# Designing a minibinder for 7,8-dihydroneopterin aldolase

The target is 7,8-dihydroneopterin aldolase.

Target sequence: MADRIELTGLECFGYHGVFEEEKRTGQPFIVDITCWLDSTPAAASDNVADTVHYGELAEMAHRIVTGPARDLIETVAAEIADTAMKEWPILHAVEVTIHKPLAPIGLAFADVAVVARRSRRKA

Starting binder sequence: GKISKDNYDADIFRIWRKLRDGEPFDLEALMKQYGLDDPDEYELVVERAESGRIQAIYLEKKKQ

Folding the sequences together gives this model.
């Protein structure tokens, strides 16, 4: 059973999308990240070095979403998830959700999002 | 004034959020407050789907 850190509603403006208009004008994206880890060491030590620094997590995700444009937000979500697992070996798993509220769909809807998940296998 | 890329993106996001939430605001005044207002060269474009959902929001030059 793992504890978790939840970063919710990170506001990022980016230029991802398959359509040329999206790559030219950009749009809002909203990022949620859940990290699963054992928080017992940090709770005992009271030291941020023993957990995931959520400020650094937020800055990493923001940098990727505001960086080079991709066609698919699945690619962006995967890049964030892969980067998190590499940067923080303490993570058991990570889940990255990217919301694209302005998605160019002609139908009525509240939101559309993609989810990337990465986890470690037990030895 | 001039718009840096970082300020532009954050300011457009903030305007979108107010539009999304239905918060009353004076768009022209807000653009001036955030440095987005250049009424001789730019206009704010908000594109909506048939449902009324915002599909795009950006500044567009009127003419160069």
């Amino acid at each position: 059973m793992a504890d978790r850190i939840e970063l919710t509603g990170l506001e990022c403006f980016g230029y991802h999308g398959v359509f040329e208009e999206e790559k030219r004008t950009g749009q809002p994206f909203i990022v949620d990240i859940t990290c699963w880890l054992d928080s017992t060491p940090a709770a005992a030590s009271d030291n941020v070095a023993d957990t995931v620094h959520y400020g650094e997590l937020a800055e990493m995700a923001h940098r990727i979403v505001t960086g080079p444009a991709r066609d698919l937000i699945e690619t962006v979500a995967a890049e964030i998830a892969d980067t998190a697992m590499k940067e923080w070996p303490i993570l058991h798993a990570v889940e990255v959700t990217i919301h694209k509220p302005l998605a160019p769909i002609g139908l009525a809807f509240a939101d559309v999002a993609v989810v990337a998940r990465r986890s470690r296998r037990k030895a | 004034g001039k718009i840096s890329k970082d300020n532009y993106d954050a300011d457009i996001f903030r305007i979108w959020r107010k539009l999304r939430d239905g918060e009353p605001f004076d768009l022209e005044a807000l653009m001036k407050q955030y440095g987005l207002d250049d009424p001789d060269e730019y206009e704010l474009v908000v594109e909506r789907a048939e449902s009324g959902r915002i599909q795009a929001i950006y500044l567009e030059k009127k003419k160069q």

All structures and binding changes described here come from computational prediction, not from experiment.

## Design 1: D9N and W16Y

Both mutations fall in the binder's first helix. D9 rests against target F13 and hydrogen-bonds to target Y15, while W16 covers target P28, I30, P101 and L102.

Predicted binding is much weaker than for the starting design. No reliable complex emerges, so contacts cannot explain the loss, and the starting design is kept.

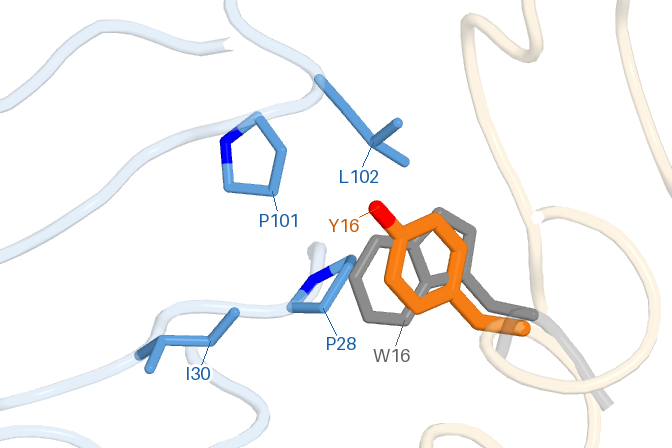
W16Y beside target P28, I30, P101 and L102, with the old side chain gray, the new one orange and target residues blue. Each close-up shows one of several predicted models, with close polar atoms joined by dashes; the text goes by what most predictions agree on, which may be fewer bonds.

## Design 2: D9N, A10R, I54P and Q55Y

D9N now accompanies a mutation at binder A10, which has no lasting target contact. Loop residue I54 touches target L102, and Q55, in the second strand, hydrogen-bonds to the backbone of target I105.

The set is computed to be highly unfavorable and is dropped. The binder's placement becomes uncertain. Proline may distort the loop, but any of the four mutations could contribute.

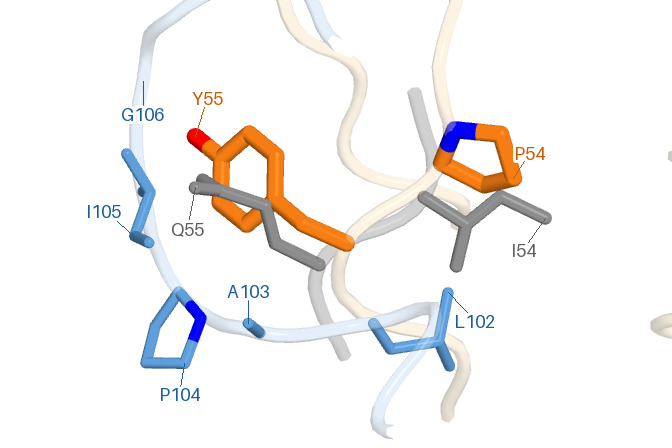
I54P and Q55Y near target residues L102 through G106.

## Design 3: I12M

Binder I12, in the first helix, leans against target F13.

Predicted binding is improved, making this the best design so far. M12 keeps the contact, and the binder's own F13 now also reaches target I30. Flexible, unbranched methionine may let the helix settle more closely against the target.

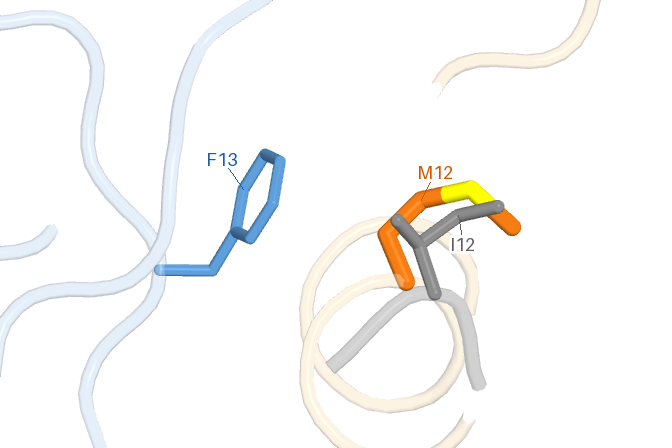
I12M next to target F13.

## Design 4: F13M and R53F

Binder F13 lies against target E11, C12, F13, P28 and I30. Loop residue R53 hydrogen-bonds to the backbone of target P101 and touches target F109.

The pair is predicted to diminish binding sharply and is discarded. There is no dependable structure to inspect. Losing the broad aromatic ring or the arginine's hydrogen bond could each be costly.

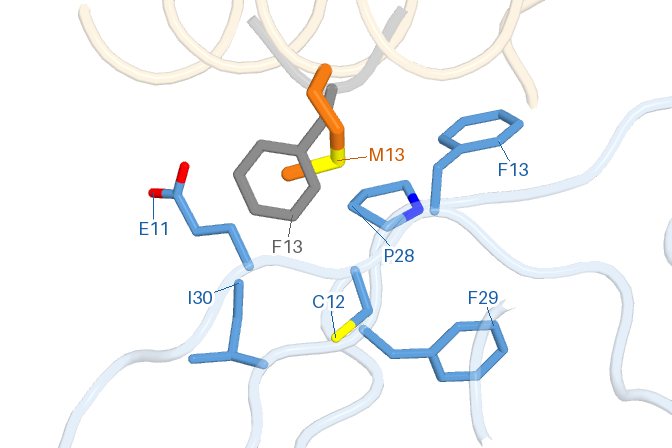
F13M among target E11, C12, F13, P28, F29 and I30.

## Design 5: R20H and I57L

Binder R20, in the first helix, grazes target I30. I57, in the second strand, only brushes target F13 and T25.

Predicted binding is greatly reduced, so neither mutation is kept. The binder has no clear placement, and the faint original contacts do not explain so large a loss.

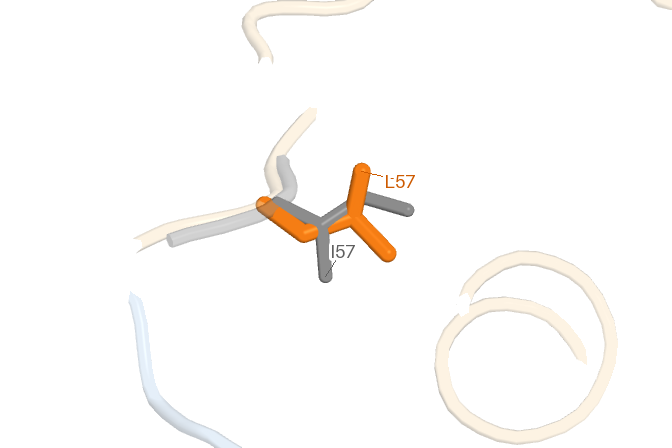
I57L, with no target residue close enough to be drawn.

## Design 6: F13M and I54R

Methionine again replaces binder F13 on the patch around target P28, while arginine replaces I54 beside target L102.

Predicted binding is far weaker, and the pair is dropped. No trustworthy complex results. The shared F13M is a suspect in both this design and design 4, though a charge beside a target leucine could also be unfavorable.

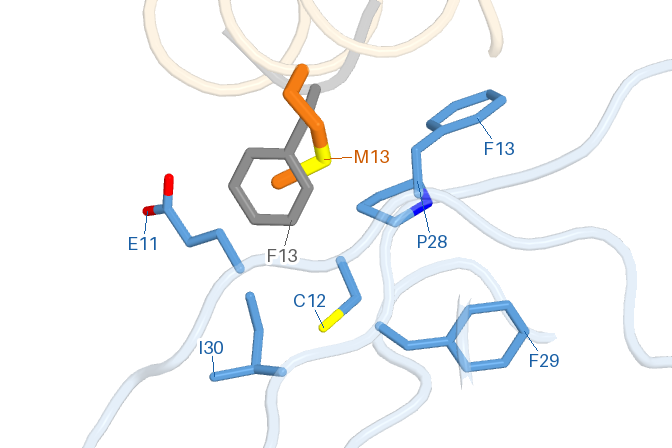
F13M with target E11, C12, F13, P28, F29 and I30.

## Design 7: D9S and E47S

Binder D9 touches target F13 and Y15 and hydrogen-bonds to the latter. E47, in the first strand, sits near the like charge of target E21.

These mutations are computed to be very unfavorable and are left behind. The binding arrangement is unresolved. Serine may be too short to replace D9's contacts, but its effect cannot be separated from that of E47S.

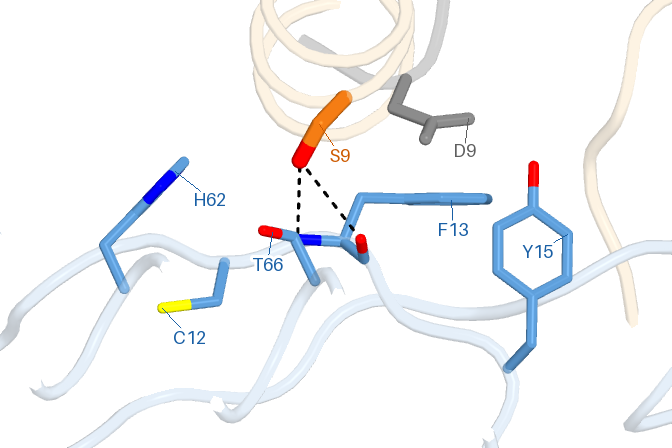
D9S near target C12, F13, Y15, H62 and T66.

## Design 8: D9N

Binder D9, the partner of target F13 and Y15, is now mutated alone.

Predicted binding is essentially unchanged, and design 3 remains the best so far. N9 preserves both contacts and the hydrogen bond to Y15. Size and hydrogen bonding therefore seem to matter more here than negative charge.

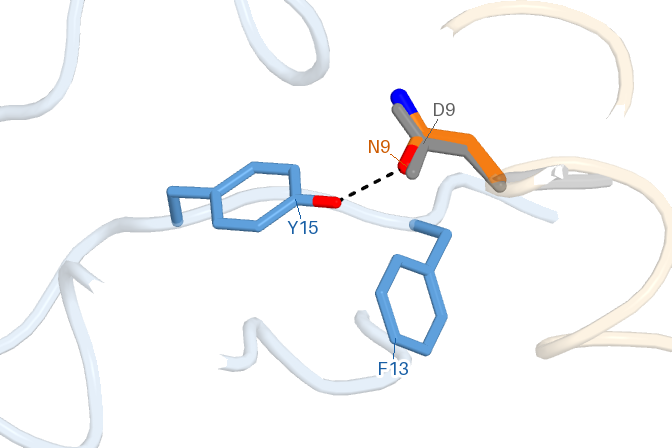
D9N beside target F13 and Y15.

## Design 9: D11L and E47K

Binder D11, in the first helix, makes no persistent target contact, and E47 lies close to target E21.

The pair is predicted to boost binding greatly, giving a new best design so far. K47 forms a salt bridge with E21, while L11 still has no steady partner and binder K5 loses its contact with target Y15. Turning repulsion into attraction is a plausible reason, although leucine may also stabilize the helix and neither mutation is tested alone.

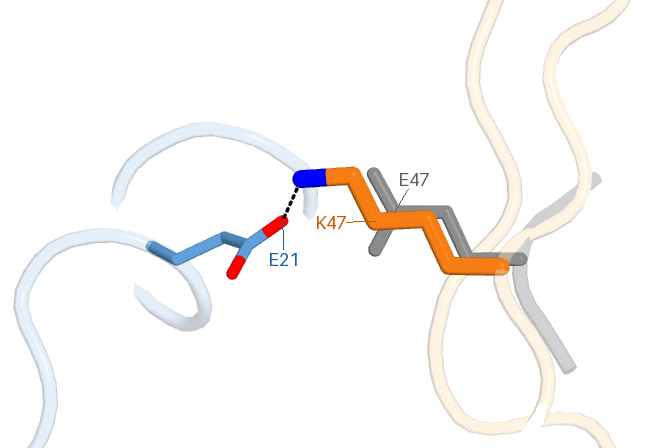
E47K next to target E21.

## Design 10: R53I and Q55V

Binder R53 hydrogen-bonds to the backbone of target P101 and F109 and also lies against F109. Q55 just skims target L102, P104 and I105.

Predicted binding is weaker, so both mutations are discarded. I53 touches target A108 and F109 without hydrogen bonds, and V55 only grazes L102. Nonpolar contact probably cannot replace arginine's grip on the backbone, though Q55V may share the cost.

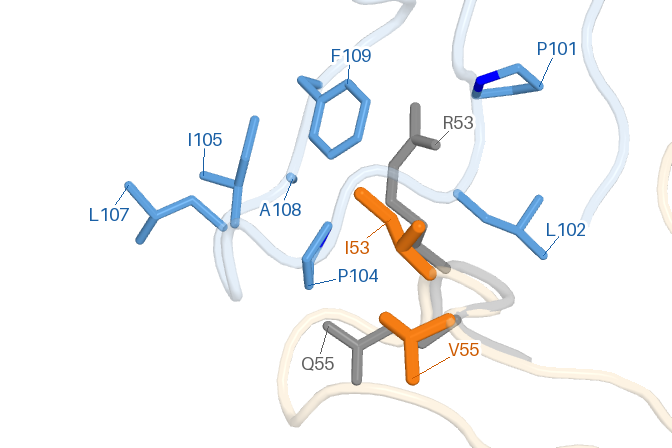
R53I and Q55V near target P101, L102, P104, I105, A108 and F109.

## Design 11: K5Y, Y8I, R17Y and S51W

In the binder's first helix, K5 hydrogen-bonds to the backbone of target T66, Y8 brushes target Y15, and R17 forms a salt bridge with target E11. Loop residue S51 touches target A108.

Predicted binding is markedly reduced, and the set is dropped. Y5 and I8 have no stable target contacts. Y17 touches and hydrogen-bonds to E11, and W51 spreads across target G106, L107 and A108. The added surface may not repay the lost salt bridge and other helix contacts.

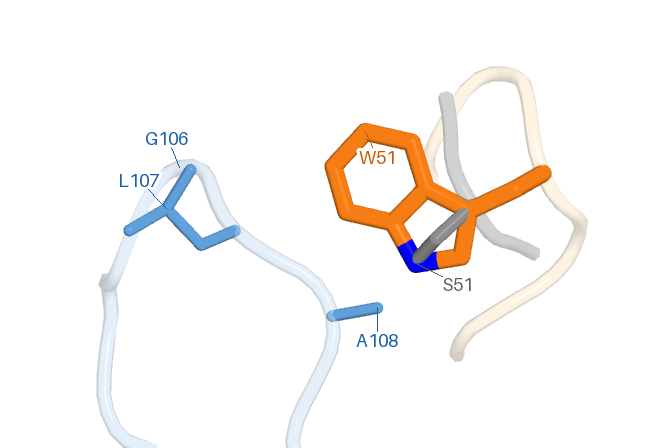
S51W beside target G106, L107 and A108.

## Design 12: D9N, W16Y, A49D and I54M

Binder D9 engages target F13 and Y15, and W16 covers target P28, I30, P101 and L102. Of the two loop residues, A49 has no regular partner and I54 touches target L102.

Predicted binding is stronger, and all four mutations enter the best design so far. N9 and M54 preserve the old contacts, Y16 keeps only P28 and L102, and D49 gains none. Binder I57 now rests against target F13, which may help, but no single mutation can be credited. D9N and W16Y are also the pair from design 1, so their effect appears to depend on the surrounding sequence.

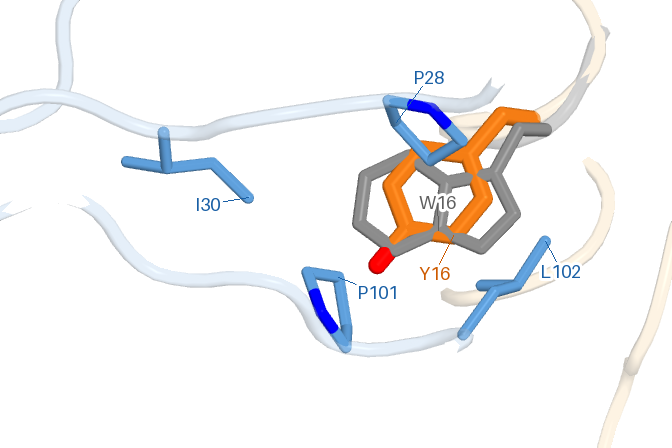
W16Y among target P28, I30, P101 and L102.

## Design 13: Y16W and Q55Y

Binder Y16 contacts target P28 and L102, while Q55 lightly touches L102.

Predicted binding stays about level, so design 12 is retained. W16 regains target I30 and P101, Y55 meets target P104, and binder R53 adds target A108, but binder I57 loses target F13. These shifts may offset one another: more contact need not mean stronger predicted binding.

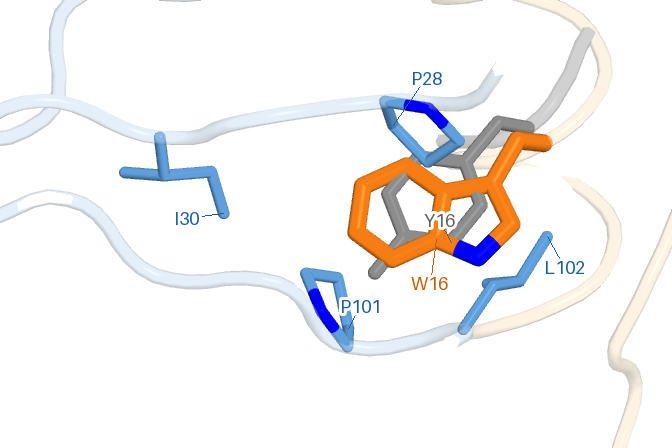
Y16W with target P28, I30, P101 and L102.

## Design 14: P39A

Binder P39 sits in a loop with no sustained target contact.

The mutation is computed to be roughly neutral and is not adopted. A39 also stays clear of the target, and the loop apparently does not need proline's rigidity.

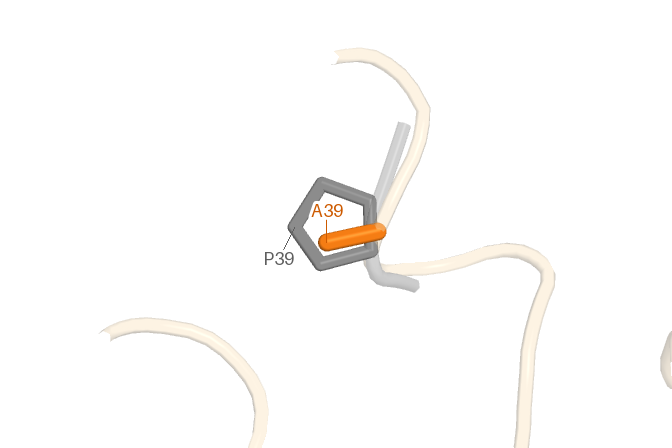
P39A, with no target residue near enough to be drawn.

## Design 15: F13Y, K47Y, R53D and Q55F

Binder F13 contacts target E11, C12, P28 and I30, and K47 pairs with target E21. R53 holds the backbone of target P101 and F109, while Q55 grazes target L102.

Predicted binding drops steeply, and the set is discarded. The complex cannot be modelled reliably. Removing the salt bridge and reversing the charge at position 53 are plausible causes, but neither is isolated.

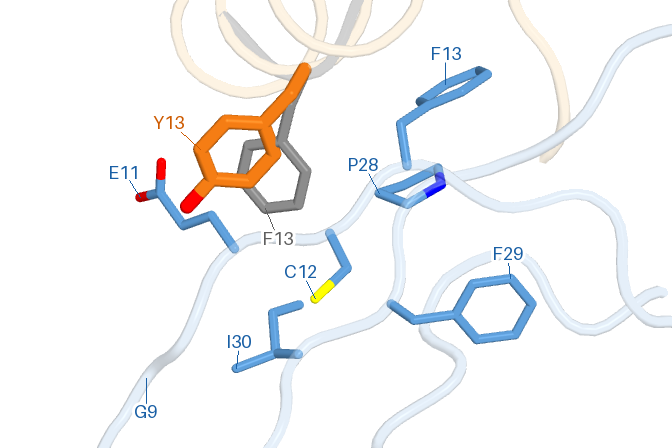
F13Y laid onto the earlier design's pose, near target E11, C12, F13, P28 and I30.

## Design 16: P39A and E41D

Neither of these binder loop residues makes steady contact with the target.

Predicted binding is much the same, and the pair is not kept. A39 and D41 make no lasting contacts either, which probably explains the tolerance.

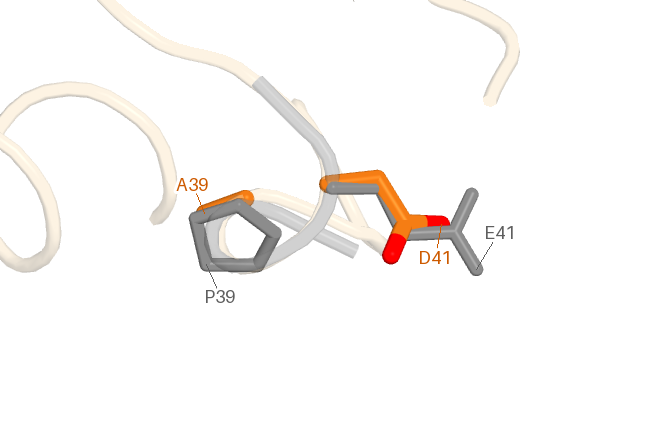
P39A and E41D, with no target residue close enough to be drawn.

## What this target favors

Design 12 is the best overall, with a confidently modelled interface and much stronger predicted binding than the start. It carries D9N, D11L, I12M, W16Y, E47K, A49D and I54M.

Final binder sequence: GKISKDNYNALMFRIYRKLRDGEPFDLEALMKQYGLDDPDEYELVVKRDESGRMQAIYLEKKKQ

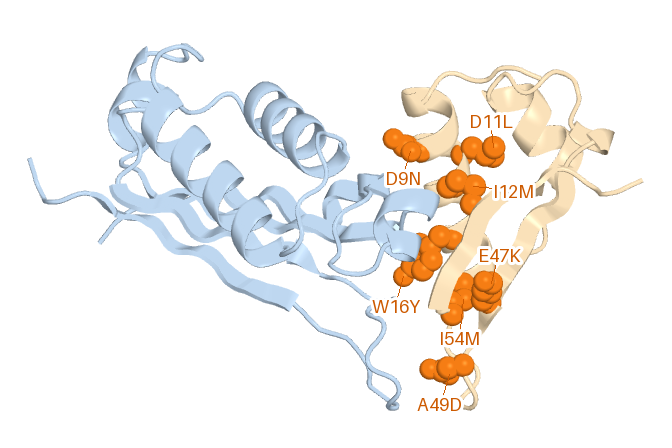
The final complex, with the target pale blue, the binder pale orange and side chains that differ from the start as orange spheres.

The predictions favor a binder helix that covers the target's exposed nonpolar surface. Binder position 12 suits methionine against target F13, position 13 phenylalanine against target C12, P28 and I30, and position 16 tyrosine or tryptophan against target P28 and L102. Outside the helix, methionine or isoleucine at 54 meets target L102, I57 meets target F13, and Y58 meets target T25.

Polar partners complete the modelled interface: asparagine or aspartate at binder position 9 for target Y15, R17 and K47 for target E11 and E21, and R53 for the backbone of target P101 and F109.

The predictions argue against a negative charge near target E21, against replacing binder F13 or R53, and against trading salt bridges for bulk, although these lessons all come from combined mutations. The substitutions tried at binder loop positions 39 and 41 offer no predicted gain.